# Reading an antibody interface with a PqqD family protein

The target was a PqqD family protein from Actinomycetota, possibly a single domain of it: MRASSAYEIKHVRGGVAPALLADPSRVDQVEVLELESGEVVLLWDLGAADARRVVRALREELLTLEAEQFIARCRALDAQLAGGAGGLR

The starting binder was an antibody Fv: VH: QVQLVQSGAEVKKPGASVKVSCKASGYTFTLYFIHWVRQAPGQGLEWMGRIKPNTGSTKYAPRLQDRVTMTRDTSTSTVYMELSSLRSEDTAVYYCARFSSSPTNYWGQGTTVTVSS VL: DVVMTQSPLSLPVTLGQPASISCKSSQSLLYSNGKNSLNWFQQRPGQSPRRLIYWASNRASGVPDRFSGSGSGTDFTLKISRVEAEDVGVYYCMQTDYSPFTFGQGTRLEIK

Predicted structure:
Amino acid sequence: MRASSAYEIKHVRGGVAPALLADPSRVDQVEVLELESGEVVLLWDLGAADARRVVRALREELLTLEAEQFIARCRALDAQLAGGAGGLR
Amino acid sequence: QVQLVQSGAEVKKPGASVKVSCKASGYTFTLYFIHWVRQAPGQGLEWMGRIKPNTGSTKYAPRLQDRVTMTRDTSTSTVYMELSSLRSEDTAVYYCARFSSSPTNYWGQGTTVTVSS
Amino acid sequence: DVVMTQSPLSLPVTLGQPASISCKSSQSLLYSNGKNSLNWFQQRPGQSPRRLIYWASNRASGVPDRFSGSGSGTDFTLKISRVEAEDVGVYYCMQTDYSPFTFGQGTRLEIK
């Protein structure tokens, strides 16, 4: 099953300001939704730059990976975020 | 089954604080944001903010940011909303809710807070 | 903040007739995936709100098919094809594309 048939990415922007004027402390929210169950299975609070990068990467992977590969990658990212306060690695 | 059960009604004087609790059950508490929404009598809904229970991370509506504090206790699966420096216009029903981008959503029963002199 | 503007604010309707509620957003809600994070809520007298529509046009679980949502970008509509007595209440749109989340002012639906 293609990842895009099983999952969706939701990005909540922490403000309406353009990127050049965005407060560097802005926190965005990223959700991974499982379409079959209708549940959000992963949630992250991320700085605006990290959120944009993560959403772009995950959106590309939705189009290219199988569902099992996609969610495994998302869970690996979640573990990285849980292992370090406030950092992506 | 998912439930959100809130603490009972409160009557407060101007200048006081109120702390409303919301106990979650029927799901993995740490996986979902809990949102707070209030409704003044005869008025519409106002989003107050949300908390991520696993980290305690919060985001507040800018209009309330200097008076609202949201916390959680993961051992009891409970979130709290505290509103300080109460004014008569803070008289409202306060709801906790679990929002997502999915077809399901869950709301607490509401907690009436009355601020009167 | 994203301002959501509903019209009308009061909507008296004859039983069995259609109803239509408009919601306009001060920012485009169109997301890069072609979806709009626009929700419609119903609040019956004395009850907690209940989501009817998510992503502008998807009915939530247990919502009758007489309710439909449409629109994209900045202009959205909730329609009730045949109003029933149980539909009395206040209807709110809400956007979840930008923090803070914001509601429309509400539309009070009444039976004339």

The site combined charged strand residues (E8, K10, R13, E31, D45), a loop from L35 to V40, nearby L43 and helical R59. Target residues carry no prefix, while H: and L: mark the binder's heavy and light chains, each numbered sequentially. Every structure here came from modelling, and effects on binding were predicted from those models, not measured. Each mutant was built from, and compared with, the best design so far, called the incumbent.

## The light-chain loop along R13 and the heavy chain near D45

Mutant 1 combined K to T at position H:59, S to F at position H:100 and D to Q at position L:97. The lysine had grazed G14, the serine had grazed G38 and V40, and the aspartate had shared a backbone hydrogen bond with R13. Computed binding went down. No reliable pose emerged, leaving the cause open.

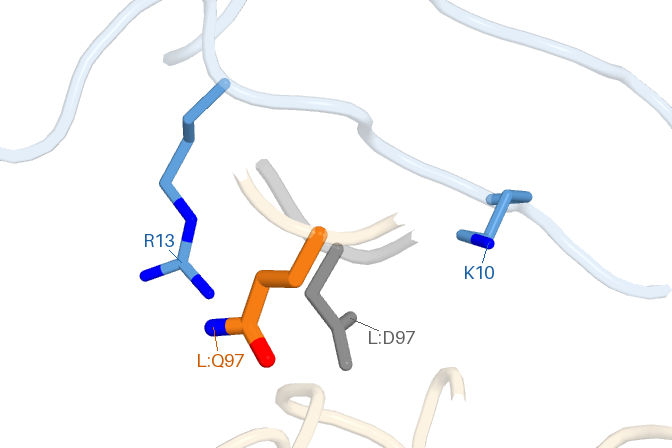
D to Q at position L:97, overlaid on the earlier pose near K10 and R13, with the old side chain gray, the new orange and target residues blue. Throughout, dashed lines are the polar contacts of just the one model drawn; a bond that most other predictions lack is treated as absent in the text.

Mutant 2 carried R to V at position H:50, T to Y at position H:104 and Y to D at position L:98. H:R50 had salt-bridged D45, H:T104 had no steady partner, and L:Y98 had hydrogen-bonded R13 while covering G15 and V16. Computed binding fell sharply. The complex was uncertain, but losing both a charge pair and aromatic packing was plausibly costly.

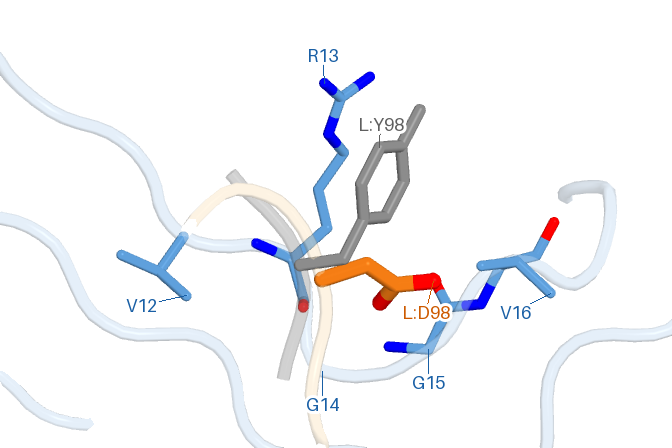
Y to D at position L:98, overlaid on the earlier pose beside R13, G15 and V16.

Mutant 3 changed S to D at position H:57, T to L at position H:104 and D to V at position L:97. H:S57 had hydrogen-bonded D45, H:T104 lacked lasting contacts, and L:D97 had held the R13 backbone. A large drop in computed binding followed. Without a dependable structure, repulsion between H:D57 and D45 remained only a possibility.

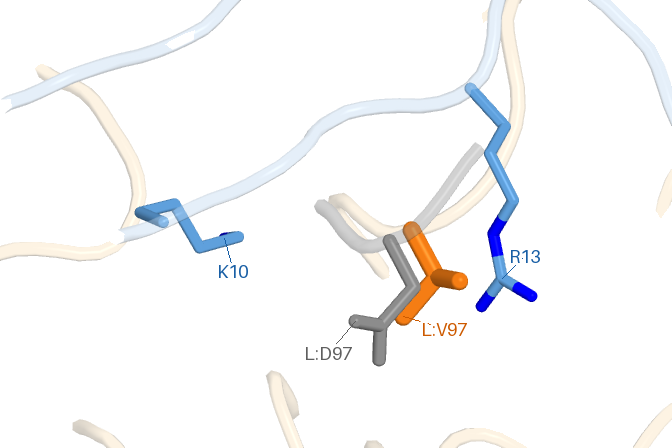
D to V at position L:97, overlaid on the earlier pose near K10 and R13.

## The surface between H11 and R59

Mutant 4 introduced S to N at position H:57, R to Y at position H:98 and Y to R at position L:31. H:S57 had bonded to D45 and H:R98 had brushed E39, while L:Y31 had lain against H11 and R59, hydrogen-bonding both. Computed binding went far down. Placement was uncertain, though an arginine near R59 may have been repelled.

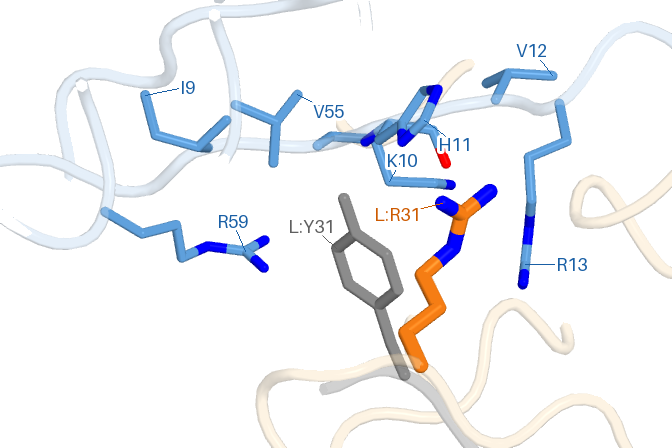
Y to R at position L:31, overlaid on the earlier pose near H11, R13 and R59.

Mutant 5 paired Y to R at position L:31, the partner of H11 and R59, with S to V at position H:102, whose serine had hydrogen-bonded the G38 backbone. Computed binding declined, and no trustworthy pose showed which mutation mattered.

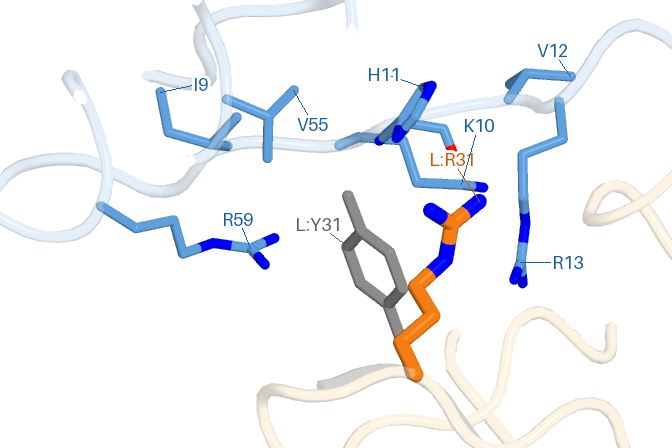
Y to R at position L:31, superimposed on the earlier pose beside H11, V55 and R59.

Mutant 6 altered those same contacts through S to A at position H:102 and Y to K at position L:31. Computed binding went down here too. The geometry was unresolved, but losing both hydroxyl groups and the ring may have contributed.

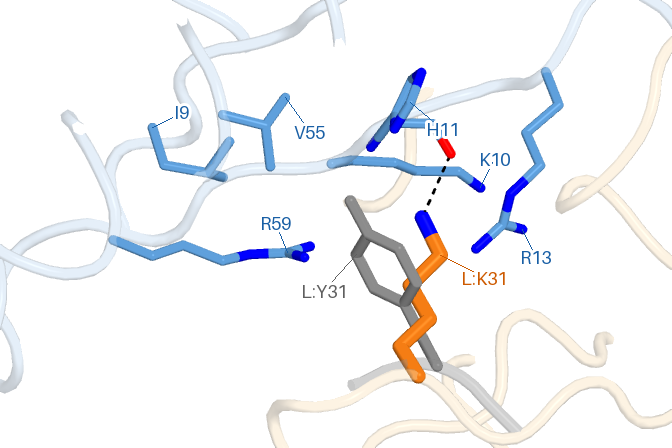
Y to K at position L:31, near H11, R13 and R59.

## Around K10, R13 and the G38 loop

Mutant 7 changed L to K at position H:31 and S to D at position L:37. The leucine had scarcely reached L43, and the serine had hydrogen-bonded K10. Computed binding went up greatly, making this the incumbent.

H:K31 salt-bridged E39 and shared a backbone hydrogen bond with V40, while L:D37 salt-bridged K10. Elsewhere, H:F33 traded Q29 for E31 and V40, and H:R50 lost its D45 bridge. Matching opposite charges probably helped, although neither mutation was tested alone.

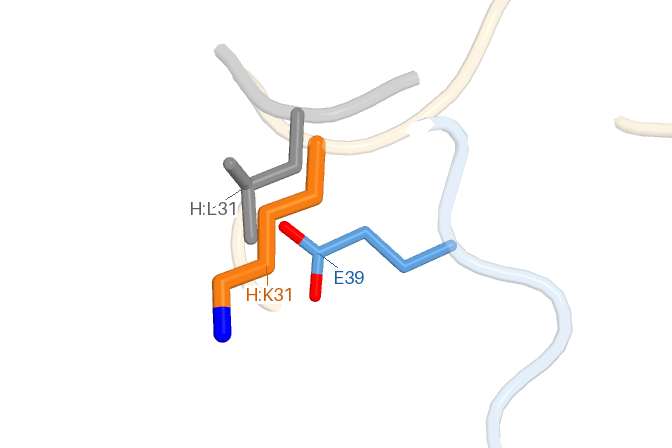
L to K at position H:31 beside E39, with the old binder overlaid on the new pose.

Mutant 8 added P to S at position H:103 and Y to R at position L:31. In the new incumbent, the proline had no stable contact, while the tyrosine hydrogen-bonded H11 and rested against H11, R13 and V55. Computed binding dropped. H:S103 only skimmed G38, and L:R31 kept H11 but lost V55. Its positive charge lay close to R13 and R59, a likely penalty.

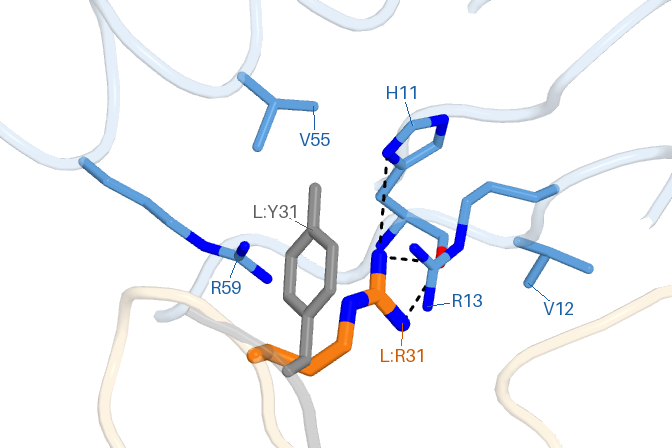
Y to R at position L:31, among H11, R13, V55 and R59.

Mutant 9 combined K to F at position H:52, S to V at position H:102 and Y to R at position L:31. H:K52 had touched V40 and L43 and hydrogen-bonded the V40 backbone. H:S102 had grazed G38, and L:Y31 had covered H11, R13 and V55. Computed binding rose, and all three mutations joined the incumbent.

H:F52 lay against V40 and L43, and H:V102 against L35 and G38. L:R31 still faced like charges, so better nonpolar packing probably supplied the gain. The other two mutations had fared poorly in mutant 5, which pointed toward H:F52, but the backgrounds differed.

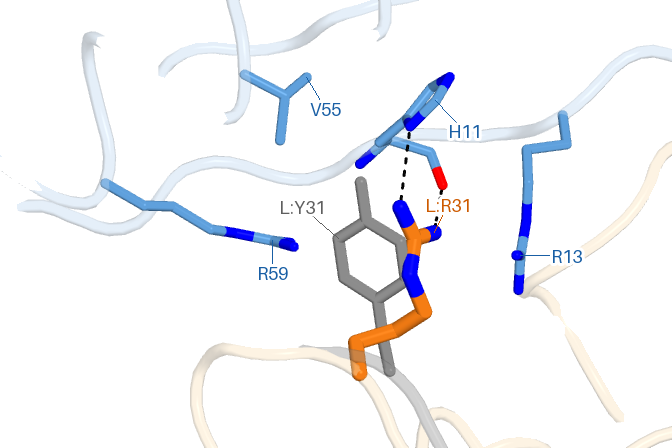
Y to R at position L:31, with H11, R13, V55 and R59.

## Contacts at E8, K10 and E39

Mutant 10 carried N to I at position L:33, K to R at position L:35 and D to Q at position L:37. L:N33 had hydrogen-bonded E8 and touched R59, L:K35 had brushed E8, and L:D37 had salt-bridged K10. Computed binding went steeply down. L:R35 gained a salt bridge to E8, but L:I33 and L:Q37 hardly reached the target. The new bridge apparently could not repay the lost polar contacts.

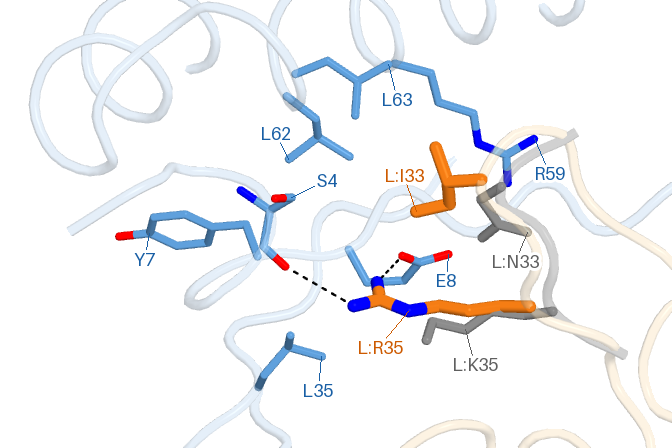
N to I at position L:33 and K to R at position L:35, near E8 and R59.

Mutant 11 restored two starting residues, through K to L at position H:31 and R to Y at position L:31. The lysine had salt-bridged E39, and the arginine had leaned on R13. Computed binding held about level, so the incumbent stayed. H:L31 kept the V40 backbone bond without the salt bridge, while L:Y31 regained H11 and V55. Hydrogen bonds to E8 and K10 disappeared elsewhere, and gains and losses may have cancelled.

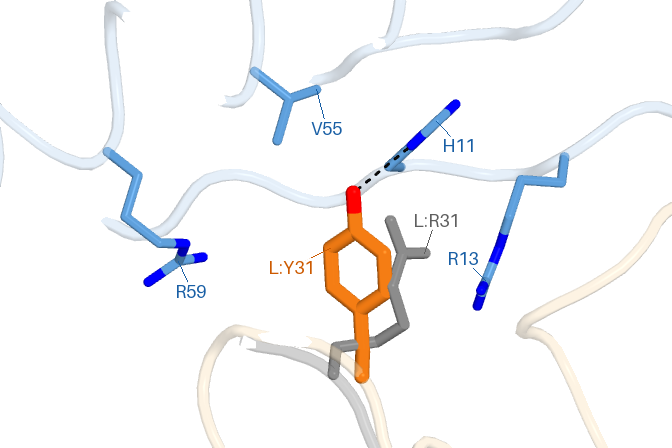
R to Y at position L:31, near H11, R13, V55 and R59.

## The Q29 and E31 strand and its neighbours

Mutant 12 changed R to W at position H:50 and K to R at position L:35. In the incumbent, H:R50 hydrogen-bonded Q29 and salt-bridged E31, while L:K35 grazed E8. The result was lower computed binding. L:R35 again bridged E8, but H:W50 merely rested on Q29, and H:S57 lost its bonds to Q29 and D45. The bulky ring probably disrupted this polar network.

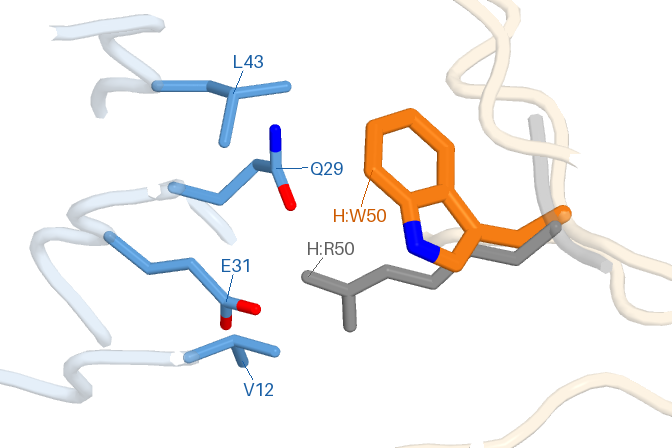
R to W at position H:50, beside Q29, E31 and L43.

Mutant 13 paired V to G at position H:102 with N to S at position L:33. The valine had contacted L35 and G38, and the asparagine E8 and R59. Computed binding went down. H:G102 only brushed S37 and G38, while L:S33 touched L35 instead of bonding to E8. Both replacements were perhaps too short to preserve the earlier contacts.

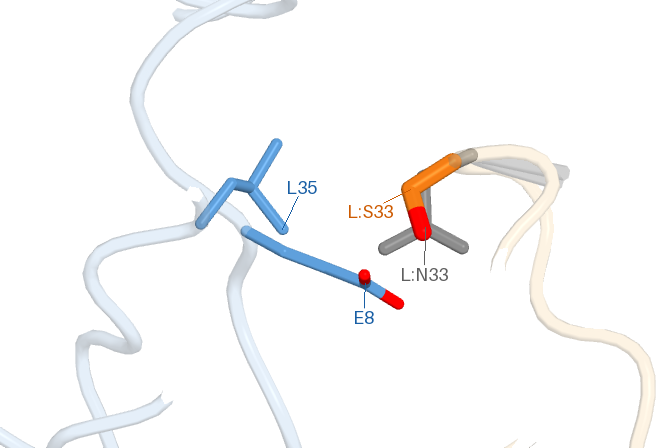
N to S at position L:33 near E8 and L35, with the old binder overlaid on the new pose.

Mutant 14 introduced F to T at position H:52 and S to Y at position H:100. The phenylalanine had covered V40 and L43, while the serine had scarcely met G38. Computed binding fell a long way. H:Y100 reached K10 and hydrogen-bonded E31, but H:T52 retained only L43. H:R50 lost its E31 bridge and H:S57 its hydrogen bonds, suggesting that the new contacts replaced more valuable ones.

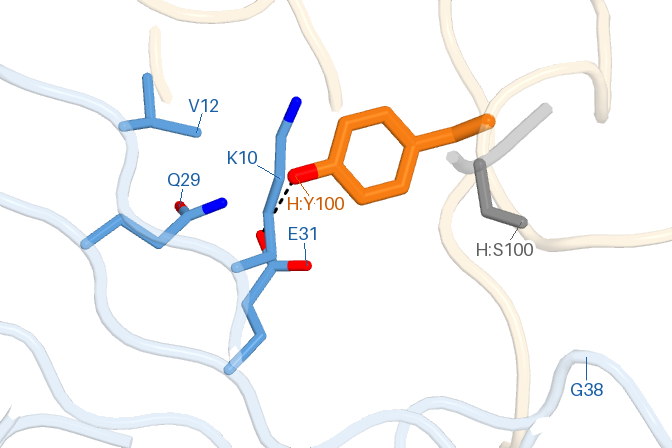
S to Y at position H:100, among K10, Q29, E31 and G38.

Mutant 15 combined R to L at position H:50, W to Y at position L:55 and T to Q at position L:96. H:R50 had engaged Q29 and E31, L:W55 had skimmed E8 and L35, and L:T96 had hydrogen-bonded K10. Computed binding dropped heavily. No convincing complex emerged, though leucine's inability to form a salt bridge offered one explanation.

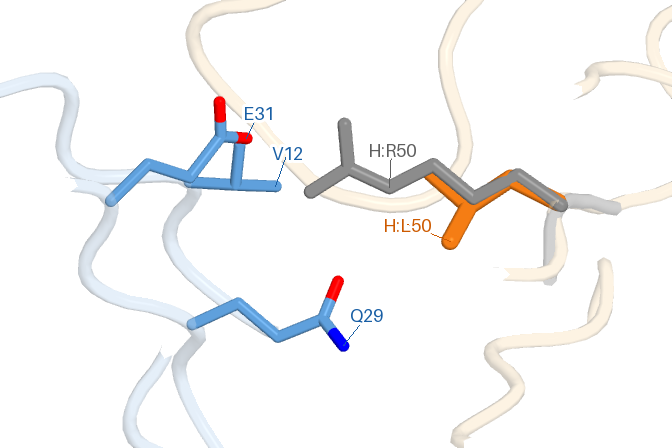
R to L at position H:50, overlaid on the earlier pose near V12, Q29 and E31.

## The rim at E39, D45 and V16

Mutant 16 changed K to L at position H:31 and S to G at position H:100. The lysine had held E39 and the V40 backbone, and the serine had grazed G38. Computed binding went down sharply, with no dependable pose. Glycine may have loosened the loop, or losing the E39 bridge may have cost more without the tyrosine restored in mutant 11.

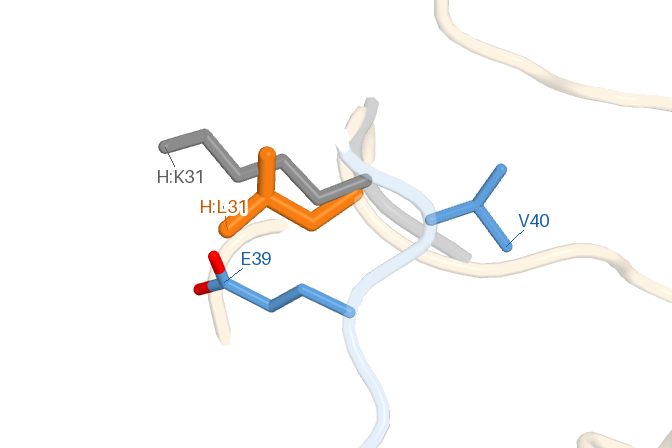
K to L at position H:31, overlaid on the earlier pose beside E39 and V40.

Mutant 17 carried S to R at position H:57 and Q to Y at position L:27. The serine had hydrogen-bonded Q29 and D45, and the glutamine had touched V16. Computed binding was essentially unchanged, and the incumbent remained. H:R57 lay against L43 and bonded to its backbone, perhaps an even exchange, while L:Y27 kept V16.

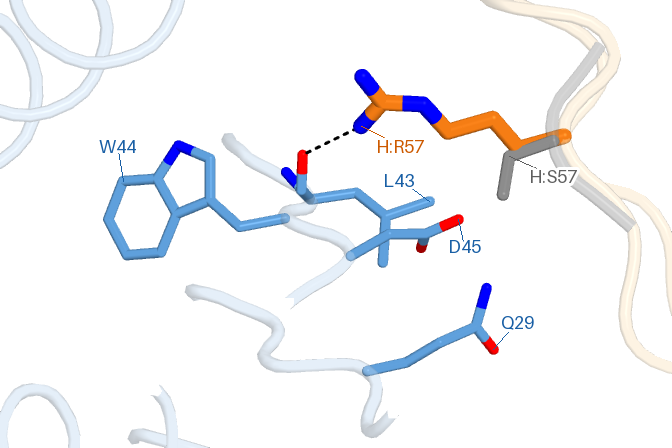
S to R at position H:57, near Q29, L43 and D45.

## What this surface wanted from a binder

Mutant 9 was the best overall, with computed binding far above the start. It carried H:K31, H:F52, H:V102, L:R31 and L:D37: VH: QVQLVQSGAEVKKPGASVKVSCKASGYTFTKYFIHWVRQAPGQGLEWMGRIFPNTGSTKYAPRLQDRVTMTRDTSTSTVYMELSSLRSEDTAVYYCARFSSVPTNYWGQGTTVTVSS VL: DVVMTQSPLSLPVTLGQPASISCKSSQSLLRSNGKNDLNWFQQRPGQSPRRLIYWASNRASGVPDRFSGSGSGTDFTLKISRVEAEDVGVYYCMQTDYSPFTFGQGTRLEIK

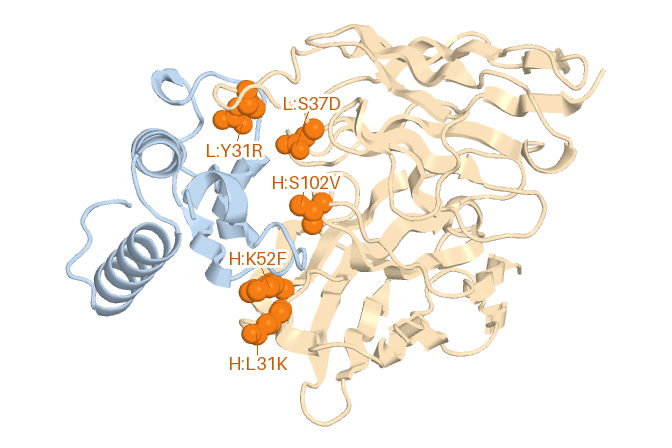
The final complex, with the target pale blue, the binder pale orange and side chains differing from the start as orange spheres.

The predictions favored locally matched charges: lysine at H:31 for E39, aspartate at L:37 for K10, and arginine at H:50 for E31 and neighbouring Q29. They also favored nonpolar packing, with phenylalanine at H:52 over V40 and L43, and valine at H:102 against L35 and G38. The best design retained L:N33 at E8, L:T96 at K10, aromatic L:Y98 over R13, G15 and V16, and backbone bonds from L:D97 and L:S99 to R13.

Designs that replaced H:R50, put a ring or glycine at H:100, or removed the L:D37 charge were disfavored. L:R31 survived beside R13 and R59, but tyrosine made fuller modelled contacts there, so its survival was no reason to place like charges together. Because mutations always came in groups, each preference remained an inference from combined predicted effects.